The surface this binder covers is mostly helical, with a little strand and loop alongside, and mixes nonpolar side chains with asparagines and acidic residues. It belongs to a demethylase from Bacteroidota, possibly one domain of the full protein.

Target sequence: MAEIIENKKEFKVIKMSNVEVCSVFGGFGICDSCNRNSDEGYYVAVLNLWYCERCYQSFLETATNYPEDGNIEEMNFQNVLKHLELLKQ

The binder is an antibody Fv, with residues numbered sequentially along each of its heavy and light chains.

Starting design: VH: QVQLVQSGAEVKKPGSSVKVSCKASGGDIRFHRIHWVRQAPGQGLEWMGEINPALDSIDYNQRFKGRVTITADESTSTAYMELSSLRSEDTAVYYCARALQLGTGVVLPIWGQGTLVTVSS VL: DIVMTQTPLSLSVTPGQPASISCRSSQSLLDSLGFTYLHWYLQKPGQSPQLLIYEASNRASGVPDRFSGSGSGTDFTLKISRVEAEDVGVYYCMQNLQGIVTFGQGTKLEIK

Here is the predicted structure of the unmutated complex.
Amino acid sequence: MAEIIENKKEFKVIKMSNVEVCSVFGGFGICDSCNRNSDEGYYVAVLNLWYCERCYQSFLETATNYPEDGNIEEMNFQNVLKHLELLKQ
Amino acid sequence: QVQLVQSGAEVKKPGSSVKVSCKASGGDIRFHRIHWVRQAPGQGLEWMGEINPALDSIDYNQRFKGRVTITADESTSTAYMELSSLRSEDTAVYYCARALQLGTGVVLPIWGQGTLVTVSS
Amino acid sequence: DIVMTQTPLSLSVTPGQPASISCRSSQSLLDSLGFTYLHWYLQKPGQSPQLLIYEASNRASGVPDRFSGSGSGTDFTLKISRVEAEDVGVYYCMQNLQGIVTFGQGTKLEIK
């Protein structure tokens, strides 16, 4: 169910259910912006945070993608992809 | 490209306070941590604390607890560090740095130019 | 609290020769996600610190390939394969496992 999400600001983003985010990071699928539970959310690699839909859209609207952040963003992104792949067996 | 521009040098008397500003140009601090690090003359780097607007949190080095206050103004993309009850030992260059999240920790790739604070009578 | 120890504290090197700086932490800097929270900074005379190596071994953008980092757990090394005049300054290792940032004491590199 995890899905890489393209966006016009070119952030590295993975759509993840609360089950998937809890399996990778632990915890109970809480949006890191509004602190509410969500069934689905978006892992934003440059922040290493998981947002619900509303908070993700707010991030996209207001954030700037800085190319100098890209190497470390990619490390976070690949780390989460690696853990998601391990969950599949 | 994000740049951090700090306020100018200050000369302060013991017992007073100083407030150093750190403005992010070409960027928004809403999502990124700002760290404060100081360096006394001829000495190493000493971490003072950080503000994380994305999580609405602030963490301080215990050595400065009670004397340091870190704030941010998102509308002006400016972070502030205020140090109170100044002593001569607080004479140092004060740096701000923009952190980038790596896992649960941070890396400090972008630093301000530094602000010299001199505490003398 | 995590203690960071650098050796040597001072190093005088003939241009073109290698240099090696050690950093040791009082506890492992590897977390359960597989990240190692050890970074290296260079502060050139009169300048702000600049990121040199992140996560033990990755060069920051614009850092020459004569700089390399290695190590794991508690023991880390920064190497310069051929020291140049522009490499003069103070080298700091940094850890930030669990949110607290600690710098090593610094290693001053001078050209002989």

At the start, heavy CDR3 lies against target Asn48, Asp69, Ile72 and Asn76, heavy CDR1 reaches target Phe59 and Tyr66, and the light chain gathers around target Met75. All structures and outcomes here are computed predictions, not laboratory measurements. Each variant is built on the running best, initially the starting design.

The first variant is heavy Leu100Gly/light Phe35Tyr. The leucine rests against target Asp69 and Ile72, and the phenylalanine against target Met75 and Asn79. This binder is predicted to bind far less avidly than the running best. No reliable pose emerges. Glycine removes a packing side chain, while tyrosine adds a hydroxyl, and either could be responsible.

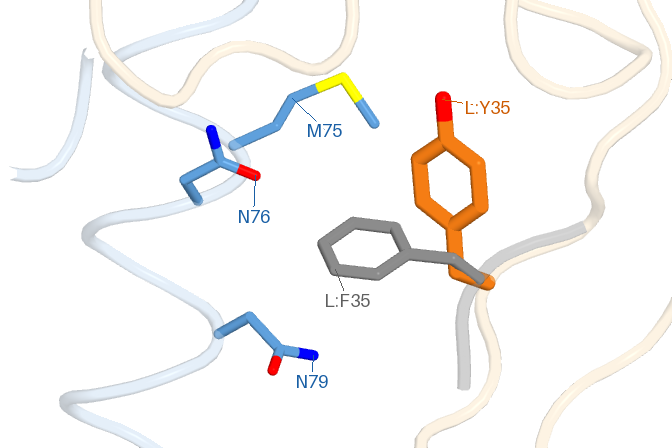
Light Phe35Tyr is overlaid on the earlier pose, with the old side chain gray, the new one orange, and target Met75, Asn76 and Asn79 blue. These views use one predicted model apiece and draw its polar contacts as dashes; the text counts only contacts that most of the models share.

Heavy Leu55Phe enlarges a CDR2 residue that only grazes target Asp32 and Leu49. As modeled, it appears to leave binding about the same, and it is not kept. The ring sits more fully against both residues, but that extra contact seems to be worth little.

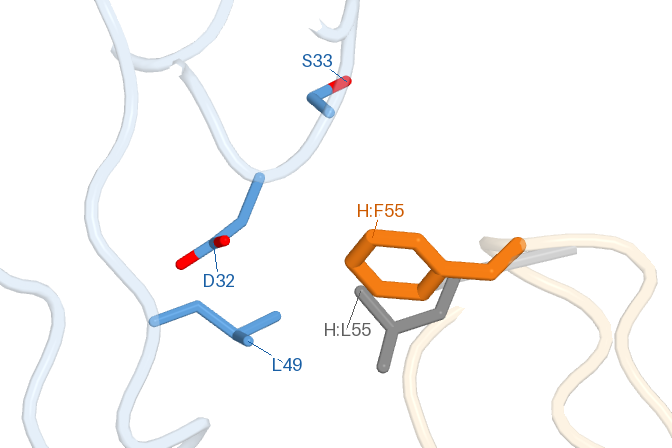
Heavy Leu55Phe is shown with target Asp32, Ser33 and Leu49.

Heavy Leu100Tyr puts a phenol ring where leucine meets target Asp69 and Ile72. With it in place, the binder is predicted to underperform the running best by a wide margin. Its placement is uncertain, perhaps because the ring fits poorly in the space leucine fills.

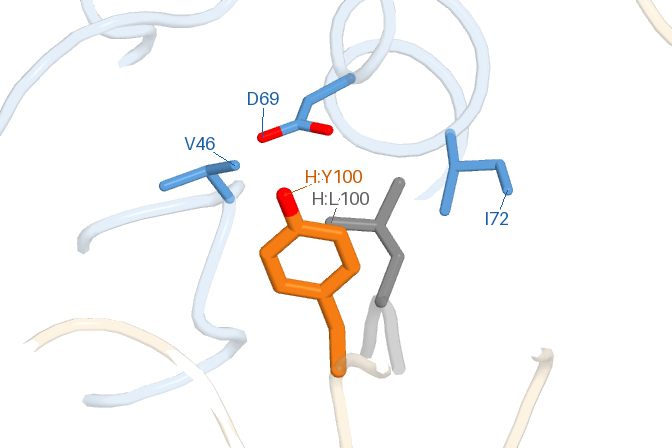
Heavy Leu100Tyr is overlaid near target Val46, Asp69 and Ile72.

Heavy Leu100Phe offers target Asp69 and Ile72 a ring without the hydroxyl. Relative to the running best, it is expected to bind far worse. Again there are no dependable contacts to read. Phenylalanine is thoroughly nonpolar, so hydrophobicity alone is apparently not enough here.

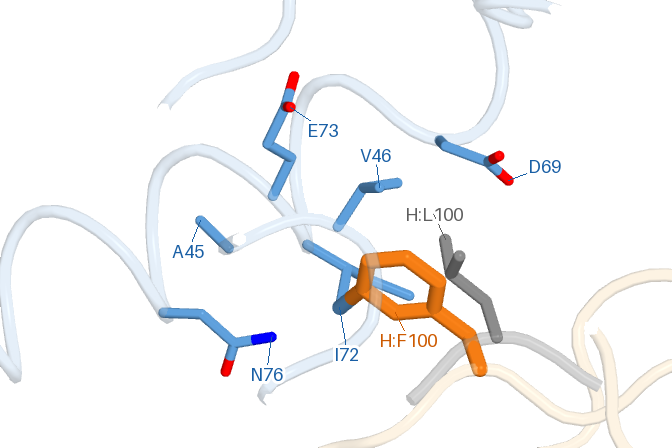
Heavy Leu100Phe is shown with target Val46, Asp69, Ile72 and Asn76.

Heavy Leu100Pro swaps the leucine on target Asp69 and Ile72 for a compact, cyclic residue. The model expects binding to fall sharply, and finds no convincing pose. Proline has less reach and restricts the backbone, which may distort CDR3.

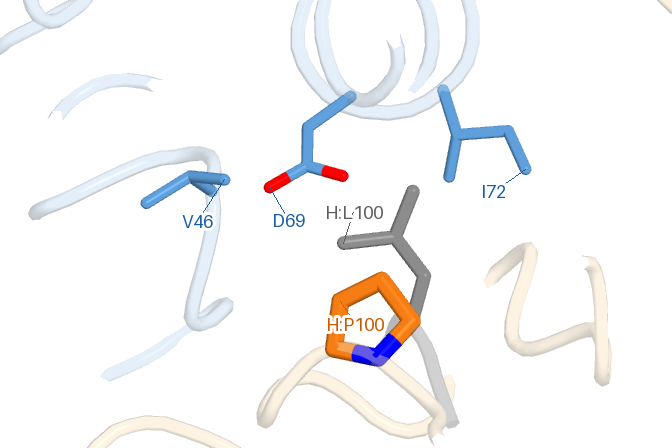
Heavy Leu100Pro is overlaid near target Val46, Asp69 and Ile72.

Heavy Leu100Arg brings a positive charge to the position touching target Asp69 and Ile72. The binder is predicted to bind much less avidly than the running best. A salt bridge to the aspartate looks plausible on paper, but no trustworthy arrangement results. Together, these substitutions suggest that the site suits leucine's particular size and branched, nonpolar shape.

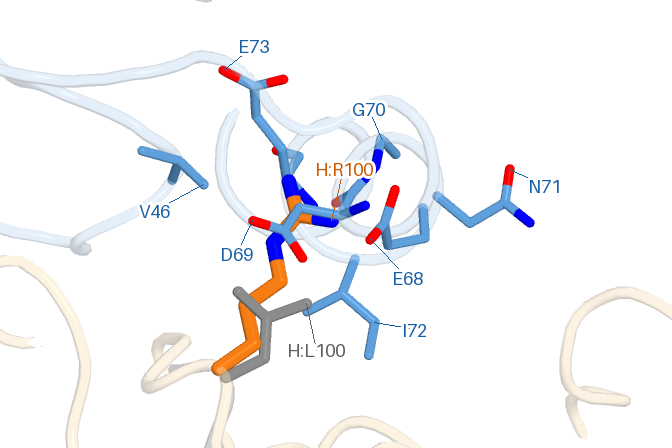
Heavy Leu100Arg is overlaid near target Glu68, Asp69, Ile72 and Glu73.

Heavy Pro109Leu changes a CDR3 residue that has no consistent contact with the target. As modeled, it appears to enhance binding, and it becomes the running best. The leucine reaches target Ile72, while heavy His32 settles against target Tyr66 and Asp69, hydrogen bonding to the latter. Heavy Arg98 loses its salt bridge to that aspartate, and heavy Gln101 leaves target Leu47. The gain may come from the added nonpolar contact, or from letting the loops rearrange once proline's constraint is gone.

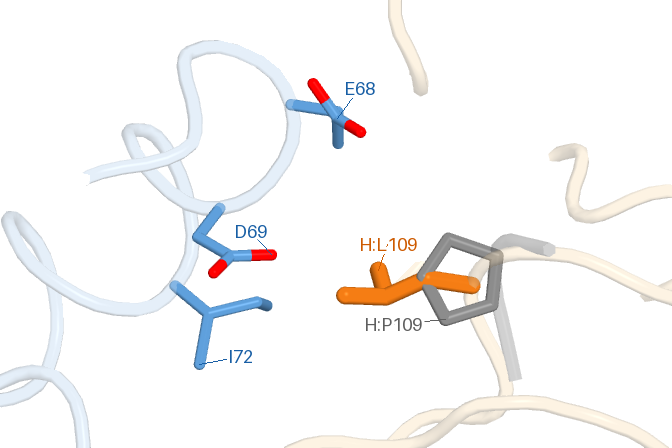
Heavy Pro109Leu is shown with target Glu68, Asp69 and Ile72.

Heavy Arg30Leu replaces a CDR1 arginine that, in the running best, lies against target Thr62. With leucine in place, the binder is predicted to fall far behind. The complex is too uncertain to interpret, and that one modest contact hardly explains so large a loss.

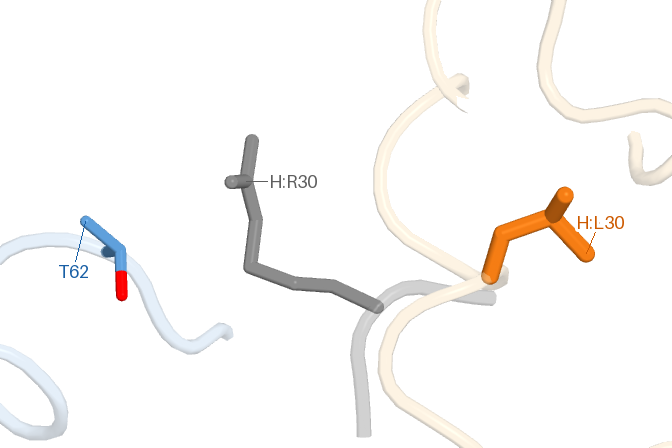
Heavy Arg30Leu is overlaid near target Thr62.

Heavy Asp28Thr/heavy Gln101Met alters two polar residues. The aspartate hydrogen bonds to target Tyr66, partly through backbone atoms; the glutamine touches target Asn48 and makes a backbone hydrogen bond with target Asn76. Relative to the running best, the pair is expected to bind far worse. No clear binding mode remains. Either edit might disturb the loop geometry behind those bonds, and their effects cannot be separated.

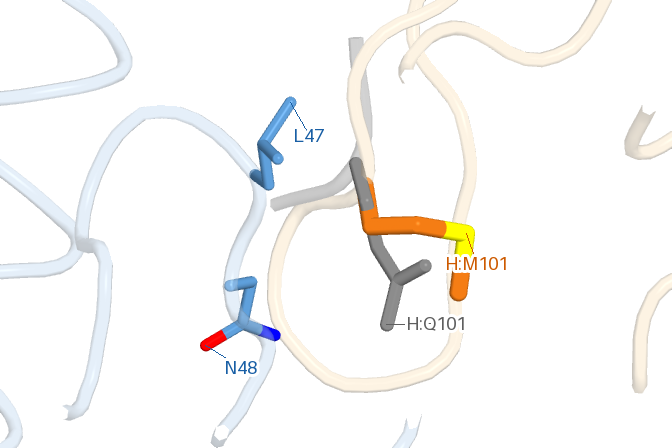
Heavy Gln101Met is shown with target Leu47 and Asn48.

Heavy Leu100Lys/heavy Leu109Ile changes two leucines that meet target Ile72, the first also touching target Asp69. The model expects binding to fall steeply, and cannot place the binder reliably. Lysine is the likelier cause, given how arginine fares there, but the isoleucine is not tested alone.

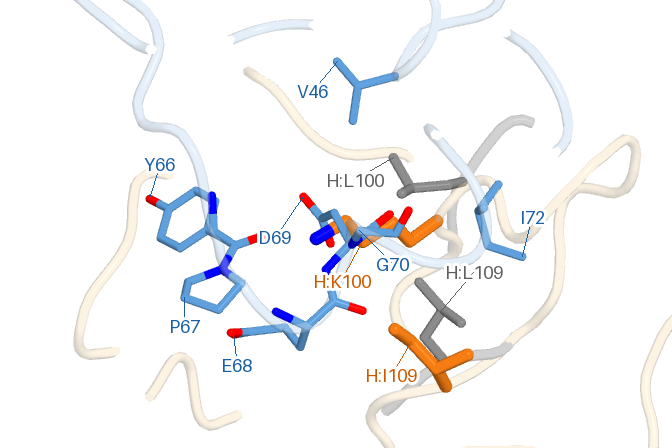
Heavy Leu100Lys/heavy Leu109Ile is overlaid near target Val46, Tyr66, Asp69 and Ile72.

Heavy Arg30Tyr/light Tyr54Trp replaces the arginine beside target Thr62 and a framework tyrosine lying across target Asn71, Ile72 and Met75. This binder is predicted to bind far less avidly than the running best. Its pose is unresolved. Tryptophan may crowd the target helix, though losing the arginine could be enough.

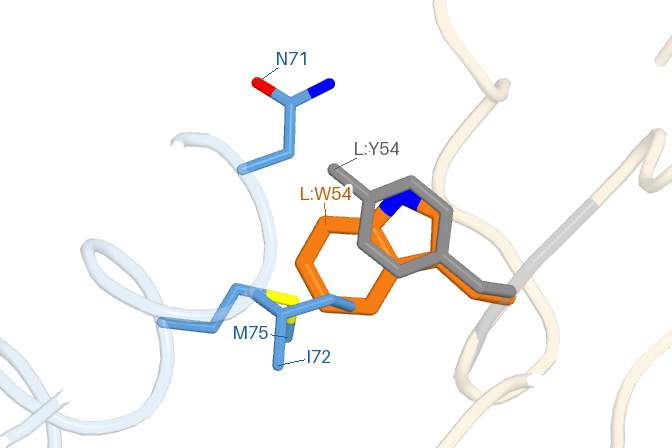
Light Tyr54Trp is overlaid near target Asn71, Ile72 and Met75.

Heavy Arg30Leu/heavy Leu100Ile combines leucine beside target Thr62 with a shifted side-chain branch against target Asp69 and Ile72. As modeled, it severely impairs binding, leaving no credible pose. Since heavy Arg30Leu is very damaging alone, this says little about isoleucine.

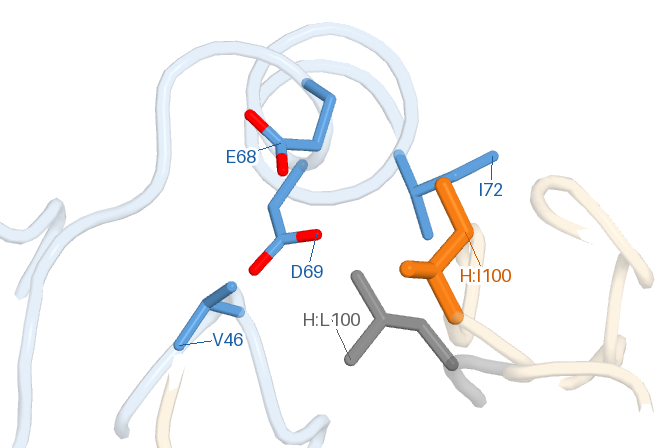
Heavy Leu100Ile is overlaid near target Val46, Glu68, Asp69 and Ile72.

Heavy Arg30Pro puts a rigid residue where arginine meets target Thr62. With it in place, the binder is predicted to underperform the running best greatly. Proline makes no lasting target contact, and the binder shifts. Heavy Asp28 loses its backbone hydrogen bond with target Tyr66, and heavy His32 loses both packing and hydrogen bonding to target Asp69. The arginine may therefore help hold CDR1 in shape, which would also fit the leucine and tyrosine variants.

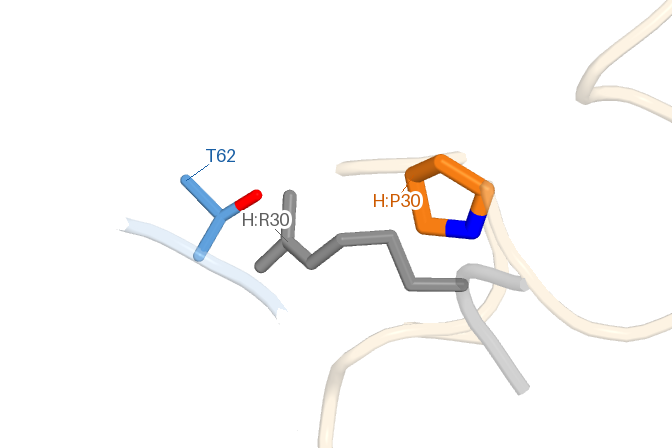
Heavy Arg30Pro is shown with target Thr62.

Heavy Asp28Phe/heavy Phe31Asn replaces the aspartate bonded to target Tyr66 and the ring nestled among target Leu47, Phe59, Thr62 and Ala63. Relative to the running best, it is expected to bind far worse. The new contacts cannot be read with confidence. Phenylalanine lacks aspartate's hydrogen-bonding side chain, and asparagine is a poor match for a largely nonpolar patch, so both may contribute.

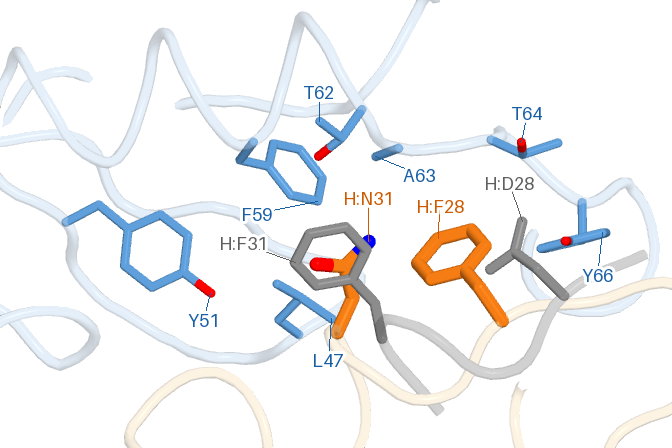
Heavy Asp28Phe/heavy Phe31Asn is shown with target Leu47, Phe59, Ala63 and Tyr66.

Heavy Asp28Ser makes the partner of target Tyr66 shorter and uncharged. The model expects binding to fall sharply. The binder moves, and serine keeps no regular contact with the target. Polarity alone seems insufficient; aspartate's reach or charge probably matters, consistent with the threonine and phenylalanine variants.

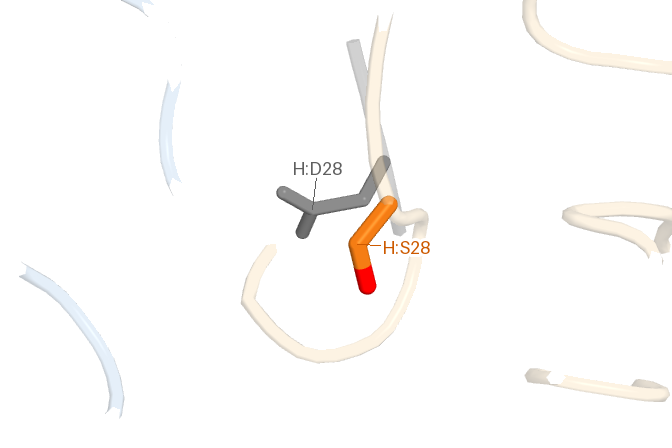
Heavy Asp28Ser is shown with the old binder laid onto the new pose and no target residue near enough to draw.

Heavy Leu109Tyr/light Leu33Trp exchanges two leucines for aromatic residues. The heavy one touches target Ile72; the light one touches target Phe25 and has a backbone hydrogen bond with target Asn79. The binder is predicted to bind much less avidly than the running best. No well-defined complex forms in the model, possibly because one or both rings are too bulky.

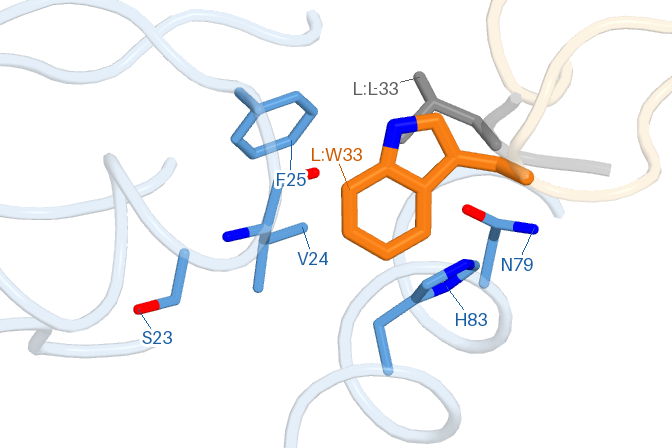
Light Leu33Trp is overlaid near target Val24, Phe25, Asn79 and His83.

Heavy Asn52Phe/heavy Leu55Ser edits CDR2, where the asparagine has no persistent target contact and the leucine now rests on target Asp32 and Leu49. As modeled, the pair enhances binding, and it becomes the running best. Phenylalanine takes over the contact with target Leu49, while serine has no stable partner on the target. Heavy Leu100 additionally reaches target Val46, although heavy Leu109 leaves target Ile72 and light Tyr54 leaves target Asn71. The ring may cover the nonpolar target Leu49 from a better angle, but neither edit can be credited alone.

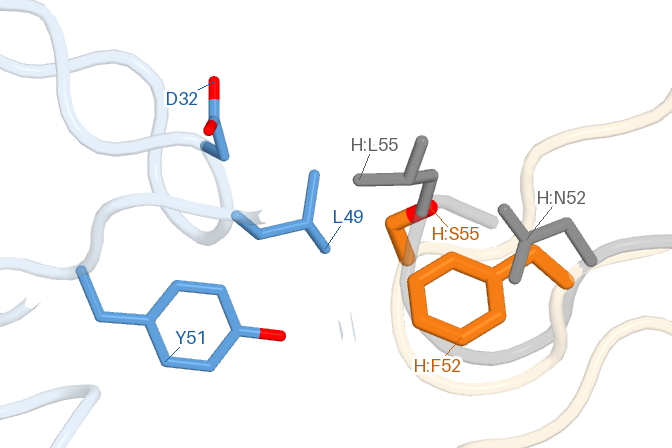
Heavy Asn52Phe/heavy Leu55Ser is shown with target Asp32, Leu49 and Tyr51.

The best design overall carries heavy Asn52Phe/heavy Leu55Ser/heavy Pro109Leu. It is predicted to bind far better than the start, with a confidently modeled interface.

Final design: VH: QVQLVQSGAEVKKPGSSVKVSCKASGGDIRFHRIHWVRQAPGQGLEWMGEIFPASDSIDYNQRFKGRVTITADESTSTAYMELSSLRSEDTAVYYCARALQLGTGVVLLIWGQGTLVTVSS VL: DIVMTQTPLSLSVTPGQPASISCRSSQSLLDSLGFTYLHWYLQKPGQSPQLLIYEASNRASGVPDRFSGSGSGTDFTLKISRVEAEDVGVYYCMQNLQGIVTFGQGTKLEIK

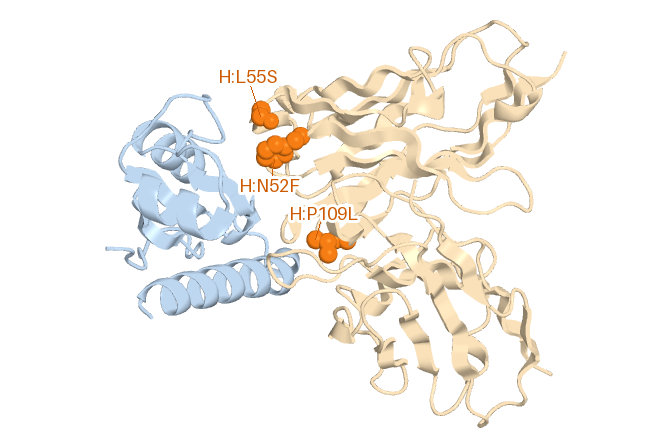
The final complex shows the target in pale blue and the binder in pale orange, with side chains that differ from the start as orange spheres.

The predictions favor aliphatic side chains around target Ile72, supplied by heavy Leu100, Leu102 and Val107. Heavy position 100 has the strongest evidence: keep leucine, and avoid aromatic rings, proline and positive charge. Nearby, heavy Gln101 and Gly103 make backbone hydrogen bonds with target Asn76, the glycine also with target Asn48. At heavy position 109, leucine is preferred to proline, perhaps for loop shape, since its direct contact does not persist.

In heavy CDR1, the predictions favor Asp28 bonding to target Tyr66, His32 bonding to target Asp69, and the Phe31 ring covering target Leu47, Phe59 and Ala63. Heavy Arg30 is worth keeping despite its sparse contacts, as every variant replacing it or heavy Asp28 fares far worse. In heavy CDR2, the favored combination is Phe52 against target Leu49 with the small, polar Ser55.

On the light chain, the rings of Phe35 and Tyr54 cover target Met75, and Leu33 makes a backbone hydrogen bond with target Asn79. Larger residues at these three positions appear only alongside other edits, so their own effects are unknown, but the predictions give no support for adding bulk there.